# Designing a minibinder against GldC

The target is the gliding motility protein GldC from Bacteroidota: MDKITKTSTINITVGLDDHNVPVSIAWLSDDGPTAGKTQPGKAMLLSLFDSESLDTLKIDLWTKDMQVKEMDRFFYQTLRALTETYFKATQNQDLAEAMQSFVQYFGEKTEIVPPLKKG

The starting binder has 87 residues: MSQEEKREKTLADLEAFLDEKLEKGEIDAYYAAIDGNYVEAYLKKEINGKEKIAFVLFSVTEDGKKEVQGLMATSEQLLAIVEEFLQ

In silico complex, binder last:
């Protein structure tokens, strides 16, 4: 059994208006390049794989001023990052290739990236 | 040179590099673009009847070096192409 020798805390603070709609997101971490410095955000997709139920818990929110094209960019970047994480974690080449193909399709359809240049 | 100008120059260099690879048939398709503080590229090529891919995401340091934030490749051939540019 591995022993805990250090802890690290991530704090997320969501500012709400008088109708409980998010208007600000701030996060602060004990570790990493931004340690000790509050970082602003406009959107959050939190996924936590519960170790007892083995269900994925989701907390997804975004601030009132989030625009559709900002959401497109956020999802494009998220899908791209998930593809890399999945490949690093599983080494499943076939699925990583399929995932990246969808990321490209998403980026083209949302106009975040140009179409592929072909030979 | 500003950081934005360095990224734009690096993108132009990457496009020229990948255009050459495309012309020689070393890759079948690519895109490259700036994404905020990063430059990204996605390459693909059919190898032995199967589509292989690579992507890279990197920033450009003040002295013009490339700092990799993400890298994935499903063939050694495509990995080598990406690493050739990054050196």
């Amino acid at each position: 059994m591995d022993k805990i020798t250090k802890t690290s805390t991530i704090n997320i603070t969501v500012g709400l208006d008088d109708h409980n709609v998010p208007v600000s997101i701030a996060w602060l971490s004990d570790d990493g390049p931004t340690a000790g410095k509050t970082q602003p955000g406009k959107a959050m997709l939190l996924s936590l794989f519960d170790s007892e139920s083995l269900d994925t818990l989701k907390i997804d929110l975004w601030t009132k001023d989030m625009q559709v094209k900002e959401m497109d960019r956020f999802f494009y970047q998220t899908l791209r990052a998930l593809t890399e994480t999945y490949f690093k974690a599983t080494q499943n080449q076939d699925l990583a290739e399929a995932m990246q193909s969808f990321v490209q399709y998403f980026g083209e359809k949302t106009e975040i990236v140009p179409p592929l240049k072909k030979g | 040179m500003s950081q934005e100008e360095k990224r734009e120059k690096t993108l132009a260099d990457l496009e020229a590099f990948l255009d050459e690879k495309l012309e020689k048939g070393e890759i079948d398709a690519y895109y490259a673009a700036i994404d905020g503080n990063y430059v990204e590229a996605y390459l693909k090529k059919e190898i032995n009847g199967k589509e292989k891919i690579a992507f890279v995401l990197f920033s450009v340091t003040e002295d013009g070096k490339k700092e990799v934030q993400g890298l994935m490749a499903t063939s050694e051939q495509l990995l080598a192409i990406v690493e050739e540019f990054l050196q």

Every statement about binding here comes from a prediction, with structures and outcomes alike computed rather than measured.

The site has a helical face and a tail. On the target's helices, basic Arg73 and Arg80 lie near Tyr76, while Phe87 and Gln100 share the surface with acidic Glu84, Asp94 and Glu97. The target's tail is a loop running from Val113 to Gly119. The binder lays a four-stranded sheet against the helices, and its first strand pairs with the tail, backbone to backbone.

Each variant is made by mutating the best design so far and is compared with it. Its mutations are carried forward only if they improve the prediction.

## Around the target's Arg80 and Glu97

What happens with Ile53 to Leu and Phe55 to Tyr? The pair is expected to make little difference. On the binder's third strand, leucine covers the target's Glu97 and Gln100 as isoleucine does. Tyrosine adds a hydrogen bond to the target's Arg80 but gives up packing against Glu84, possibly an even trade.

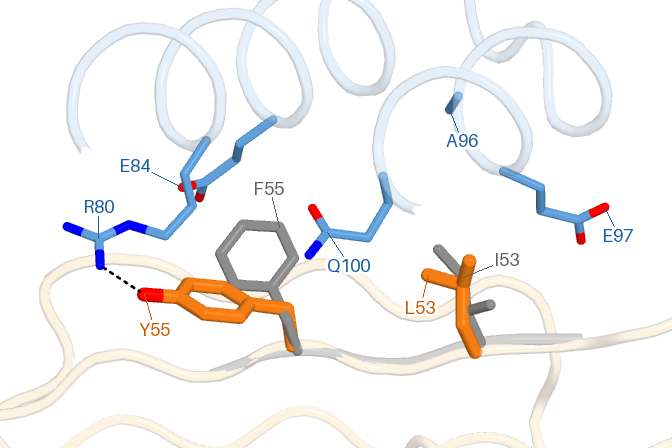
Ile53 to Leu and Phe55 to Tyr, with old side chains gray, new ones orange and target residues, including Arg80, Glu97 and Gln100, blue. Throughout, dashed lines are the polar contacts of just the one model drawn; the text counts only contacts that most of the models share.

How do Glu40 to Gln, Leu57 to Glu and Leu71 to Phe fare together? Predicted binding stays about level. The binder's Glu40 and Asp35 salt bridges to the target's Arg80 disappear, as does the packing from position 57, so the contacts do not explain this tolerance. Position 71 holds the target's Glu84 through its backbone, a bond that survives the swap.

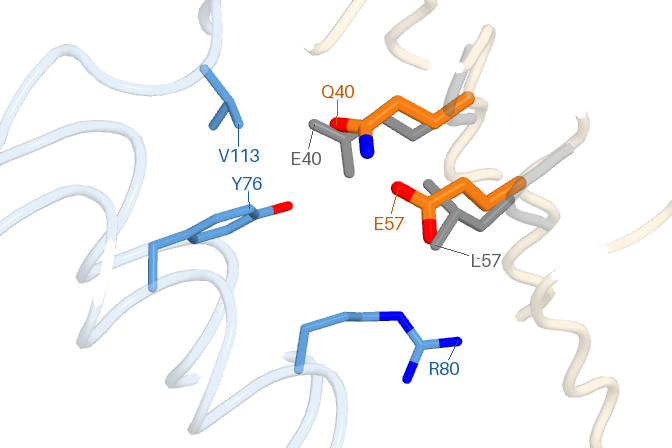
Glu40 to Gln and Leu57 to Glu, with the target's Tyr76, Arg80 and Val113.

What about Tyr30 to Leu with Lys52 to Glu? This combination is expected to hurt. Leucine preserves the backbone pairing and packing with the target's Lys117. Position 52, however, loses its salt bridge to the target's Glu97 and its hydrogen bond to Gln93. Placing an acid beside an acidic patch is the likelier cause.

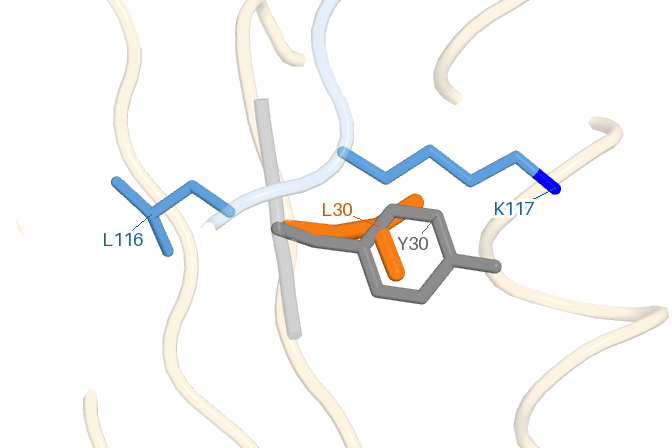
Tyr30 to Leu beside the target's Leu116 and Lys117.

What follows from Asn48 to Gly and Phe55 to Arg? They are expected to help, and both are carried forward. Loop position 48 has no lasting target contact either way. Arginine rests against the target's Arg80, as phenylalanine does, and adds hydrogen bonds to that residue's backbone and to Gln100. These may outweigh the repulsion between like charges, though the glycine could also contribute.

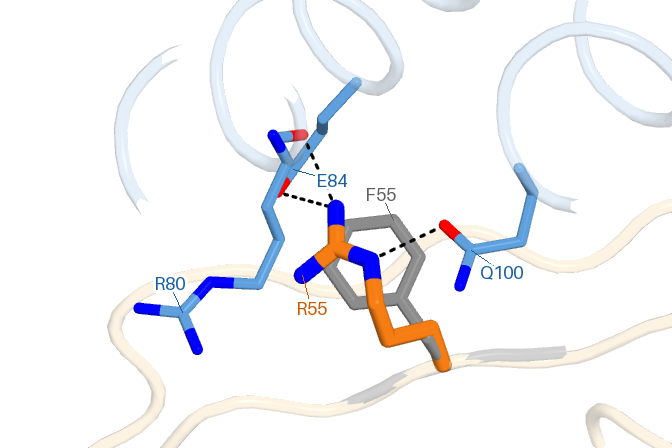
Phe55 to Arg among the target's Arg80, Glu84 and Gln100.

How does the binder take Ala16 to Lys and Lys52 to Pro? The prediction is that they hurt. Position 16 stays clear of the target, while proline forfeits the lysine's bonds to the target's Gln93 and Glu97. Proline also lacks a backbone amide hydrogen, so it may disturb the strand.

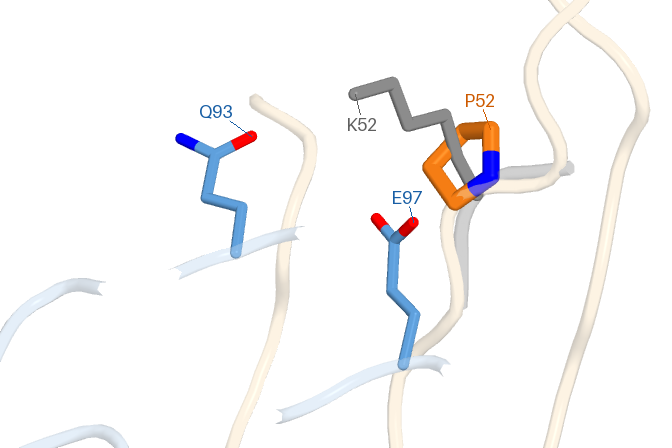
Lys52 to Pro near the target's Gln93 and Glu97.

## The binder's first helix and sheet

What do Leu22 to Tyr and Leu57 to Ile do? Together they are expected to hurt. From the binder's first helix, tyrosine forms hydrogen bonds to the backbone of the target's Lys118 and Gly119, but leucine's contact with Lys117 goes. The binder's Asp28 also stops pairing with the target's Gly119, suggesting that the ring shifts the tail. Isoleucine still meets the target's Arg80.

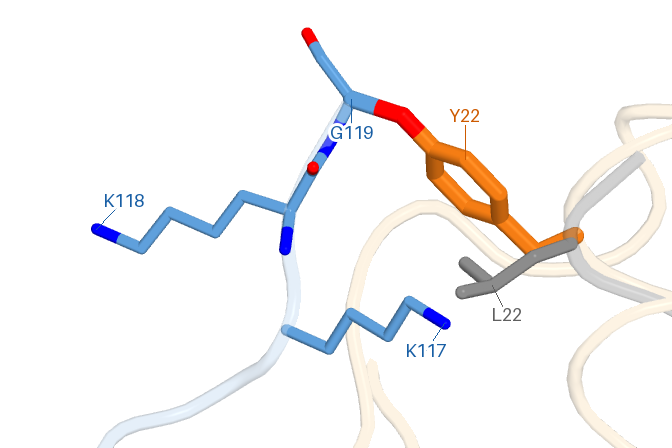
Leu22 to Tyr against the target's Lys117, Lys118 and Gly119.

What if Lys44 to Leu, Leu57 to Thr and Met72 to Leu are combined? The set is predicted to hurt. Both new leucines retain the old target contacts, Leu116 for position 44 and Thr83, Glu84 and Phe87 for position 72. The shorter threonine only grazes the target's Arg80, which may be part of the cost.

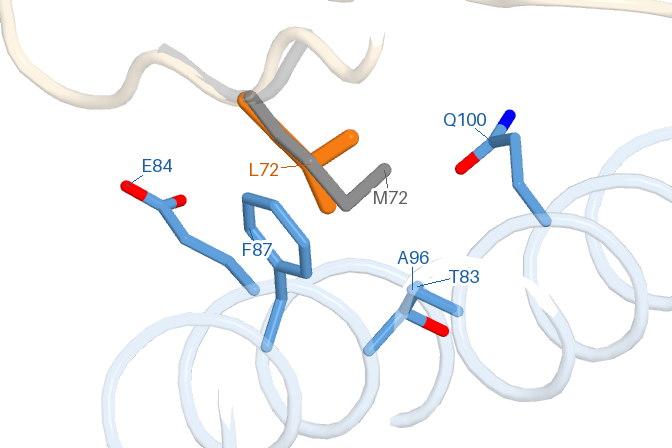
Met72 to Leu beside the target's Thr83, Glu84 and Phe87.

Where do Glu51 to Asp and Leu57 to Val lead? These mutations are expected to hurt. Position 51 still brushes the target's Glu97 and valine still lies against its Arg80. Elsewhere the binder's Lys44 slips off the target's Leu116, but the contacts offer no clear explanation.

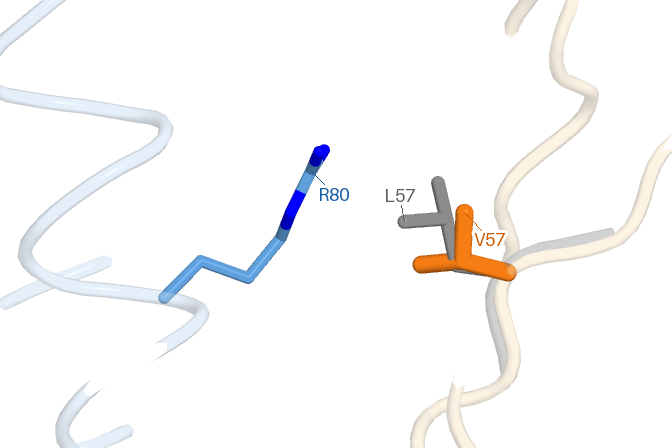
Leu57 to Val next to the target's Arg80.

## The charged patches

What comes of Glu40 to Lys with Arg55 to Tyr? They are expected to hurt badly. On the second strand, position 40 loses its hydrogen bond to the target's Tyr76 and its salt bridge to Arg80. The binder's Asp35 and Leu57 also let go of that arginine, plausibly because the new lysine repels it. Tyrosine bonds to the target's Arg80 but drops the link to Gln100.

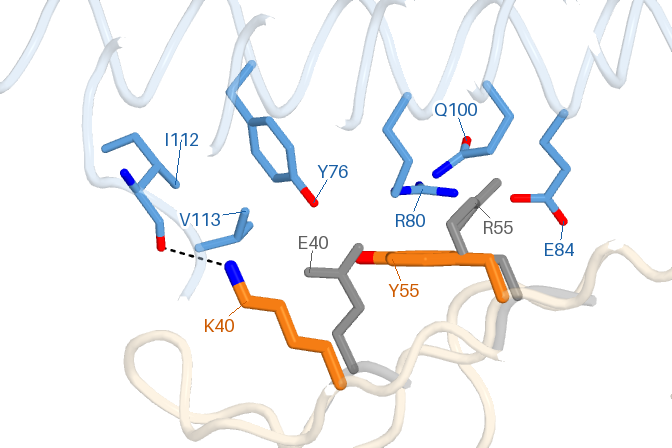
Arg55 to Tyr and Glu40 to Lys, with the target's Tyr76, Arg80 and Gln100.

How about Gly36 to Ala, Lys50 to Ala and Ile53 to Lys? This variant's mutations are predicted to hurt a great deal. Position 36 remains marginal, but alanine at 50 removes salt bridges to the target's Asp94 and Glu97, and lysine at 53 abandons the packing against Glu97 and Gln100. The binder's Lys52 loses its bonds too. Adding a positive charge nearby apparently cannot replace these well-placed contacts.

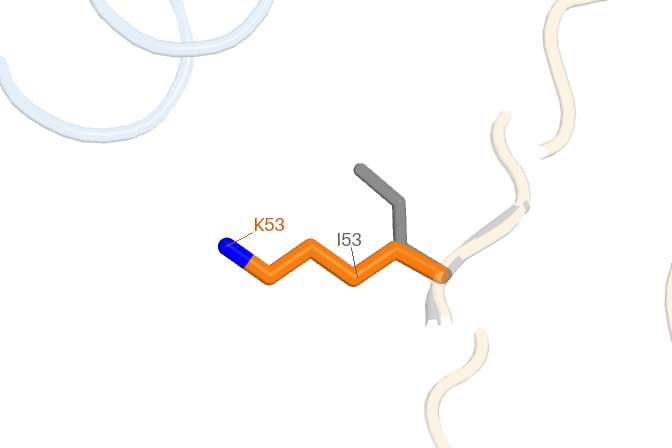
Ile53 to Lys, with the old binder laid onto the new pose and no target residue near enough to draw.

## The target's tail and neighboring helices

What is the effect of Leu22 to Ile and Glu40 to Leu? The expectation is that they hurt. Isoleucine reaches the target's Lys118 and Gly119 but misses Lys117. Leucine at 40 still touches the target's Arg80, yet a hydrocarbon cannot supply the salt bridge or the hydrogen bond to Tyr76. Either mutation could be responsible.

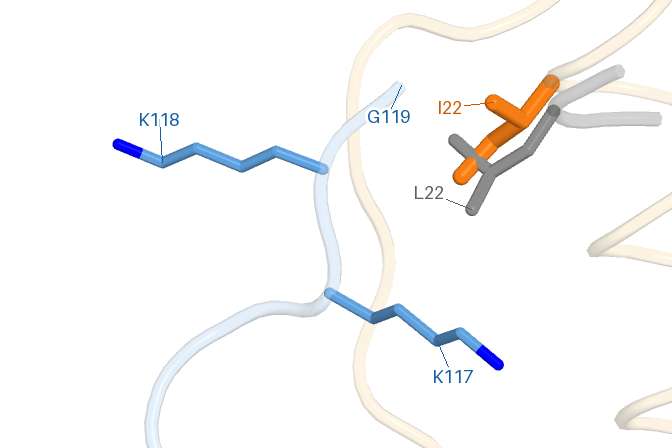
Leu22 to Ile alongside the target's Lys117, Lys118 and Gly119.

And Leu22 to Trp with Ala73 to Leu? These are expected to hurt considerably. Tryptophan keeps the tail contacts and adds a hydrogen bond to the backbone of the target's Lys118, while binder position 73 still only skims the target's Phe87. Farther off, the binder's Lys44, Lys50 and Lys52 lose contacts, so the added bulk may change how the sheet sits.

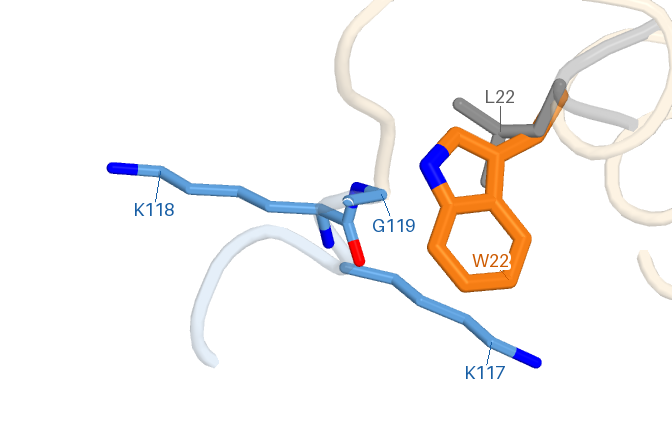
Leu22 to Trp with the target's tail from Lys117 to Gly119.

What results from Leu22 to Ala and Tyr42 to Arg? They are predicted to hurt severely. Beforehand, the leucine supports the target's tail and the tyrosine spans its Gln100, Gln104 and Leu116. Afterward the binder cannot be placed reliably, so the new contacts are unknown. Removing both packing surfaces may be too much.

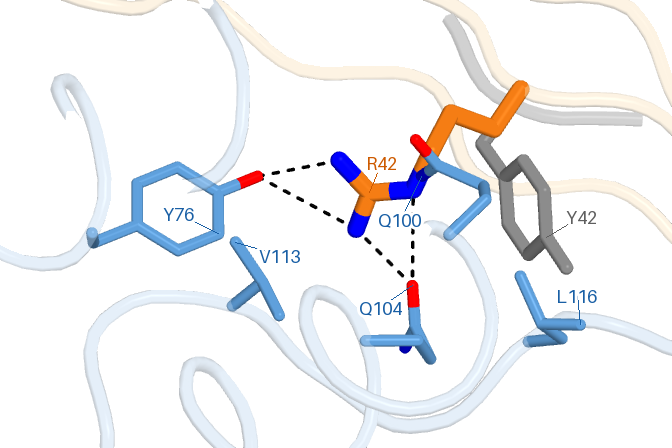
Tyr42 to Arg, drawn with the target's Gln100, Gln104 and Leu116.

How do Ala29 to Asp and Met72 to Glu play out? The pair is expected to hurt greatly. Methionine's fit against the target's Thr83, Glu84 and Phe87 gives way to a negative charge beside Glu84, probably a repulsive one. Aspartate gains hydrogen bonds to the tail's backbone, but the binder's Asp28 no longer pairs with the target's Gly119.

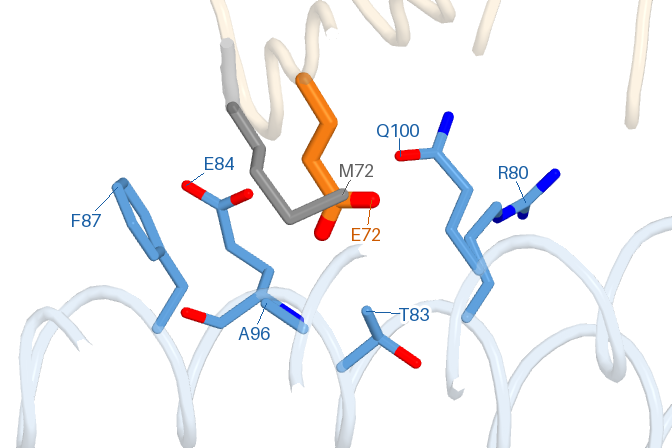
Met72 to Glu near the target's Thr83, Glu84, Phe87 and Gln100.

What happens with Asp28 to Ala, Lys44 to Ala and Arg55 to Phe? In the prediction, they hurt by a wide margin. Backbone pairing at position 28 survives, but position 44 no longer reaches the target's Leu116. Phenylalanine lies against the target's Arg80 without arginine's hydrogen bonds. The binder's Glu40, Tyr42 and Lys50 also shed contacts, so the cost may be spread out.

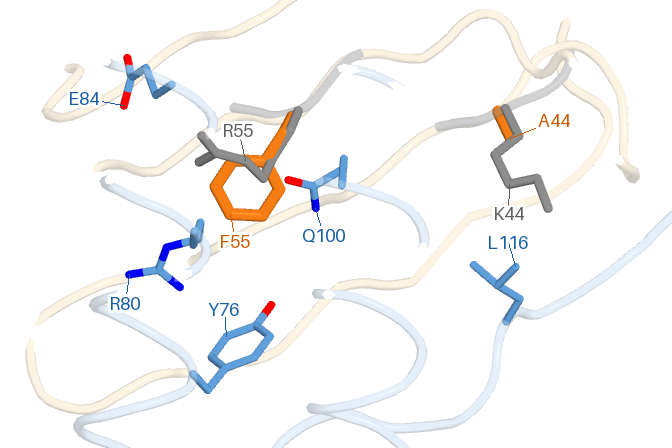
Arg55 to Phe and Lys44 to Ala, with the target's Arg80, Gln100 and Leu116.

## The rim and the surface around the target's Gln104

What do Gln3 to Met, Glu51 to Gln and Lys66 to Tyr bring? They are expected to help, and this variant becomes the best design so far. Positions 3 and 66 have no stable target contact, and position 51 only brushes the target's Glu97 before and after. Removing a negative charge there may ease repulsion, but no new contact at these positions explains the gain.

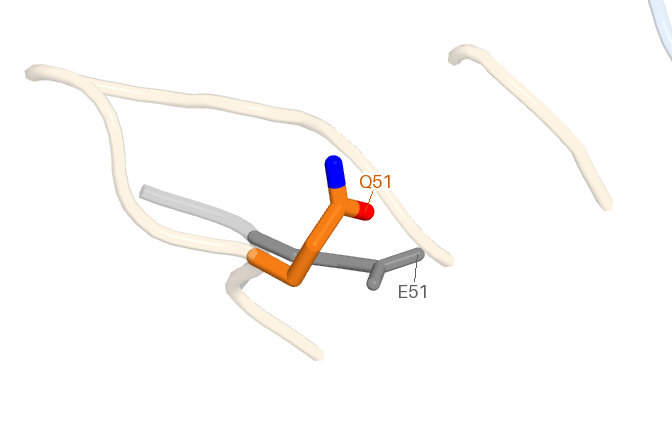
Glu51 to Gln, with no target residue close enough to show.

How does the design respond to Tyr31 to Gln, Lys44 to Val and Arg55 to Phe? The expected effect is roughly neutral. Glutamine trades tyrosine's hydrogen bond to the target's Tyr76 for bonds to Gln104 and the Pro114 backbone, and valine gives up an already faint contact. Phenylalanine keeps arginine's packing but lacks the salt bridge it now makes to the target's Glu84. Gains and losses may cancel.

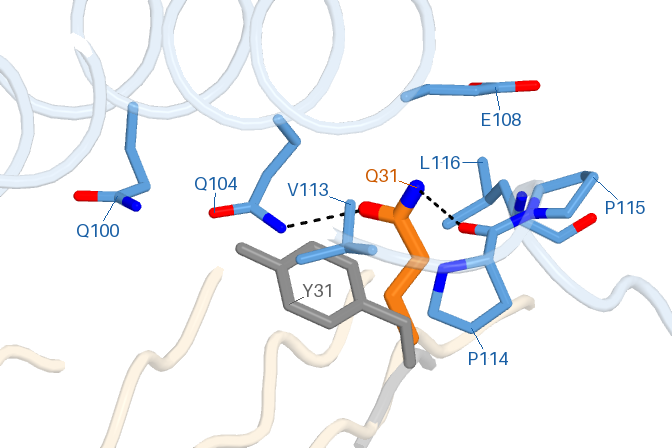
Tyr31 to Gln among the target's Gln104, Pro114, Pro115 and Leu116.

What about Tyr31 to Met with Val60 to Ile? This pair is predicted to help, and both mutations are kept. Methionine stays against the target's Gln104, Val113 and Pro114 while giving up Tyr76 and Leu116. Position 60 remains away from the target. A flexible nonpolar chain may fit better at 31, or isoleucine may steady the binder's sheet.

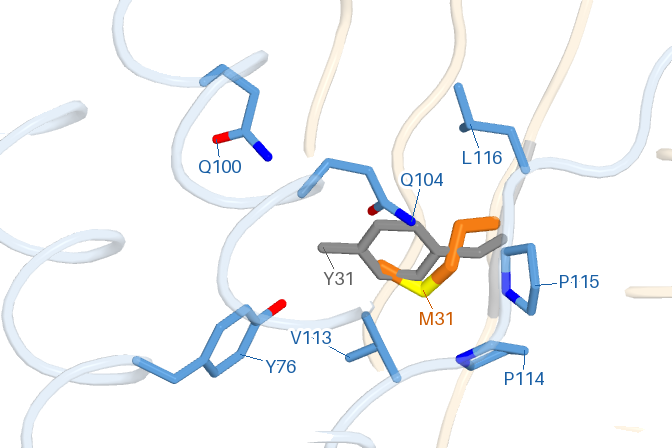
Tyr31 to Met beside the target's Gln104, Val113 and Pro114.

Where do Tyr42 to Gln, Gln51 to Asn and Met72 to Phe leave the design? They are expected neither to help nor to hurt. Glutamine keeps touching the target's Gln100 and bonds to Gln104, though it misses Leu116, and position 51 stays peripheral. Phenylalanine covers the target's Thr83, Glu84 and Phe87 much as methionine does, suggesting room for a ring.

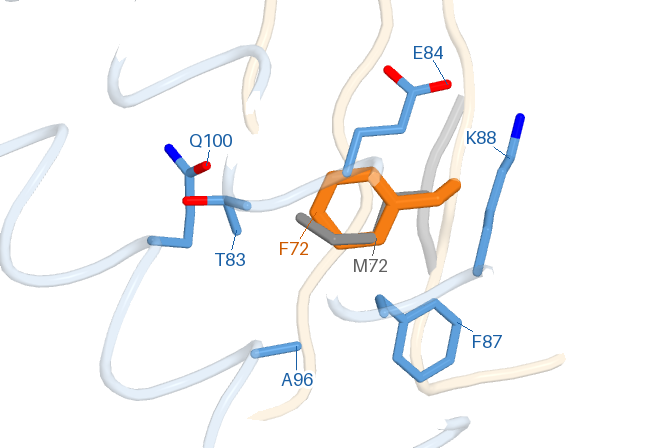
Met72 to Phe against the target's Thr83, Glu84 and Phe87.

## The whole interface

The best design overall carries Gln3 to Met, Tyr31 to Met, Asn48 to Gly, Glu51 to Gln, Phe55 to Arg, Val60 to Ile and Lys66 to Tyr. It is predicted to bind far better than the starting design, and its interface is modelled with confidence.

Its sequence is: MSMEEKREKTLADLEAFLDEKLEKGEIDAYMAAIDGNYVEAYLKKEIGGKQKIARVLFSITEDGKYEVQGLMATSEQLLAIVEEFLQ

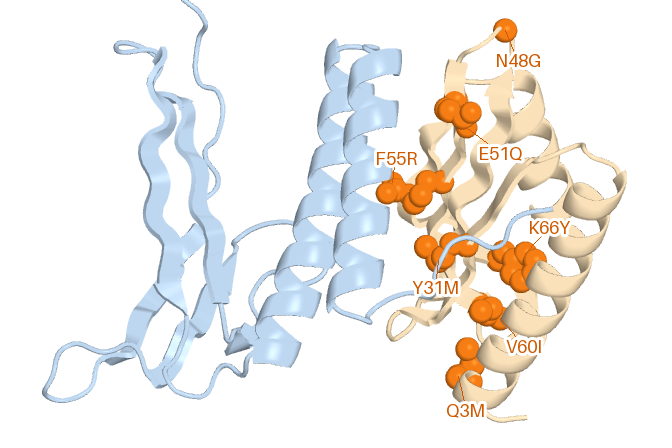
The final complex, with the target pale blue, the binder pale orange and side chains that differ from the start as orange spheres.

Because the mutations come in groups, what GldC wants at any one position is an inference. Along the target's tail, the predictions favor backbone pairing through binder positions 28 and 30, with leucine at 22 and methionine at 31. Every variant that replaces the binder's Leu22 fares worse, even when it gains hydrogen bonds.

Facing the target's Arg73 and Arg80, the favored binder has acidic Asp35 and Glu40, along with Leu57 and an Arg55 long enough to both pack and reach the target's Glu84. Glutamine at 40, glutamate at 57 and phenylalanine at 55 are each tolerated in some combination. Facing the target's Asp94 and Glu97, the predictions favor binder lysines at 50 and 52, a neutral residue at 51 and an aliphatic one at 53. Binder position 72 suits methionine or phenylalanine, and 42 suits tyrosine or glutamine.

In the binder, the predictions argue against acids at 52 or 72, proline at 52, lysine at 40 or 53, leucine at 40, and the beta-branched isoleucine, valine and threonine at 57.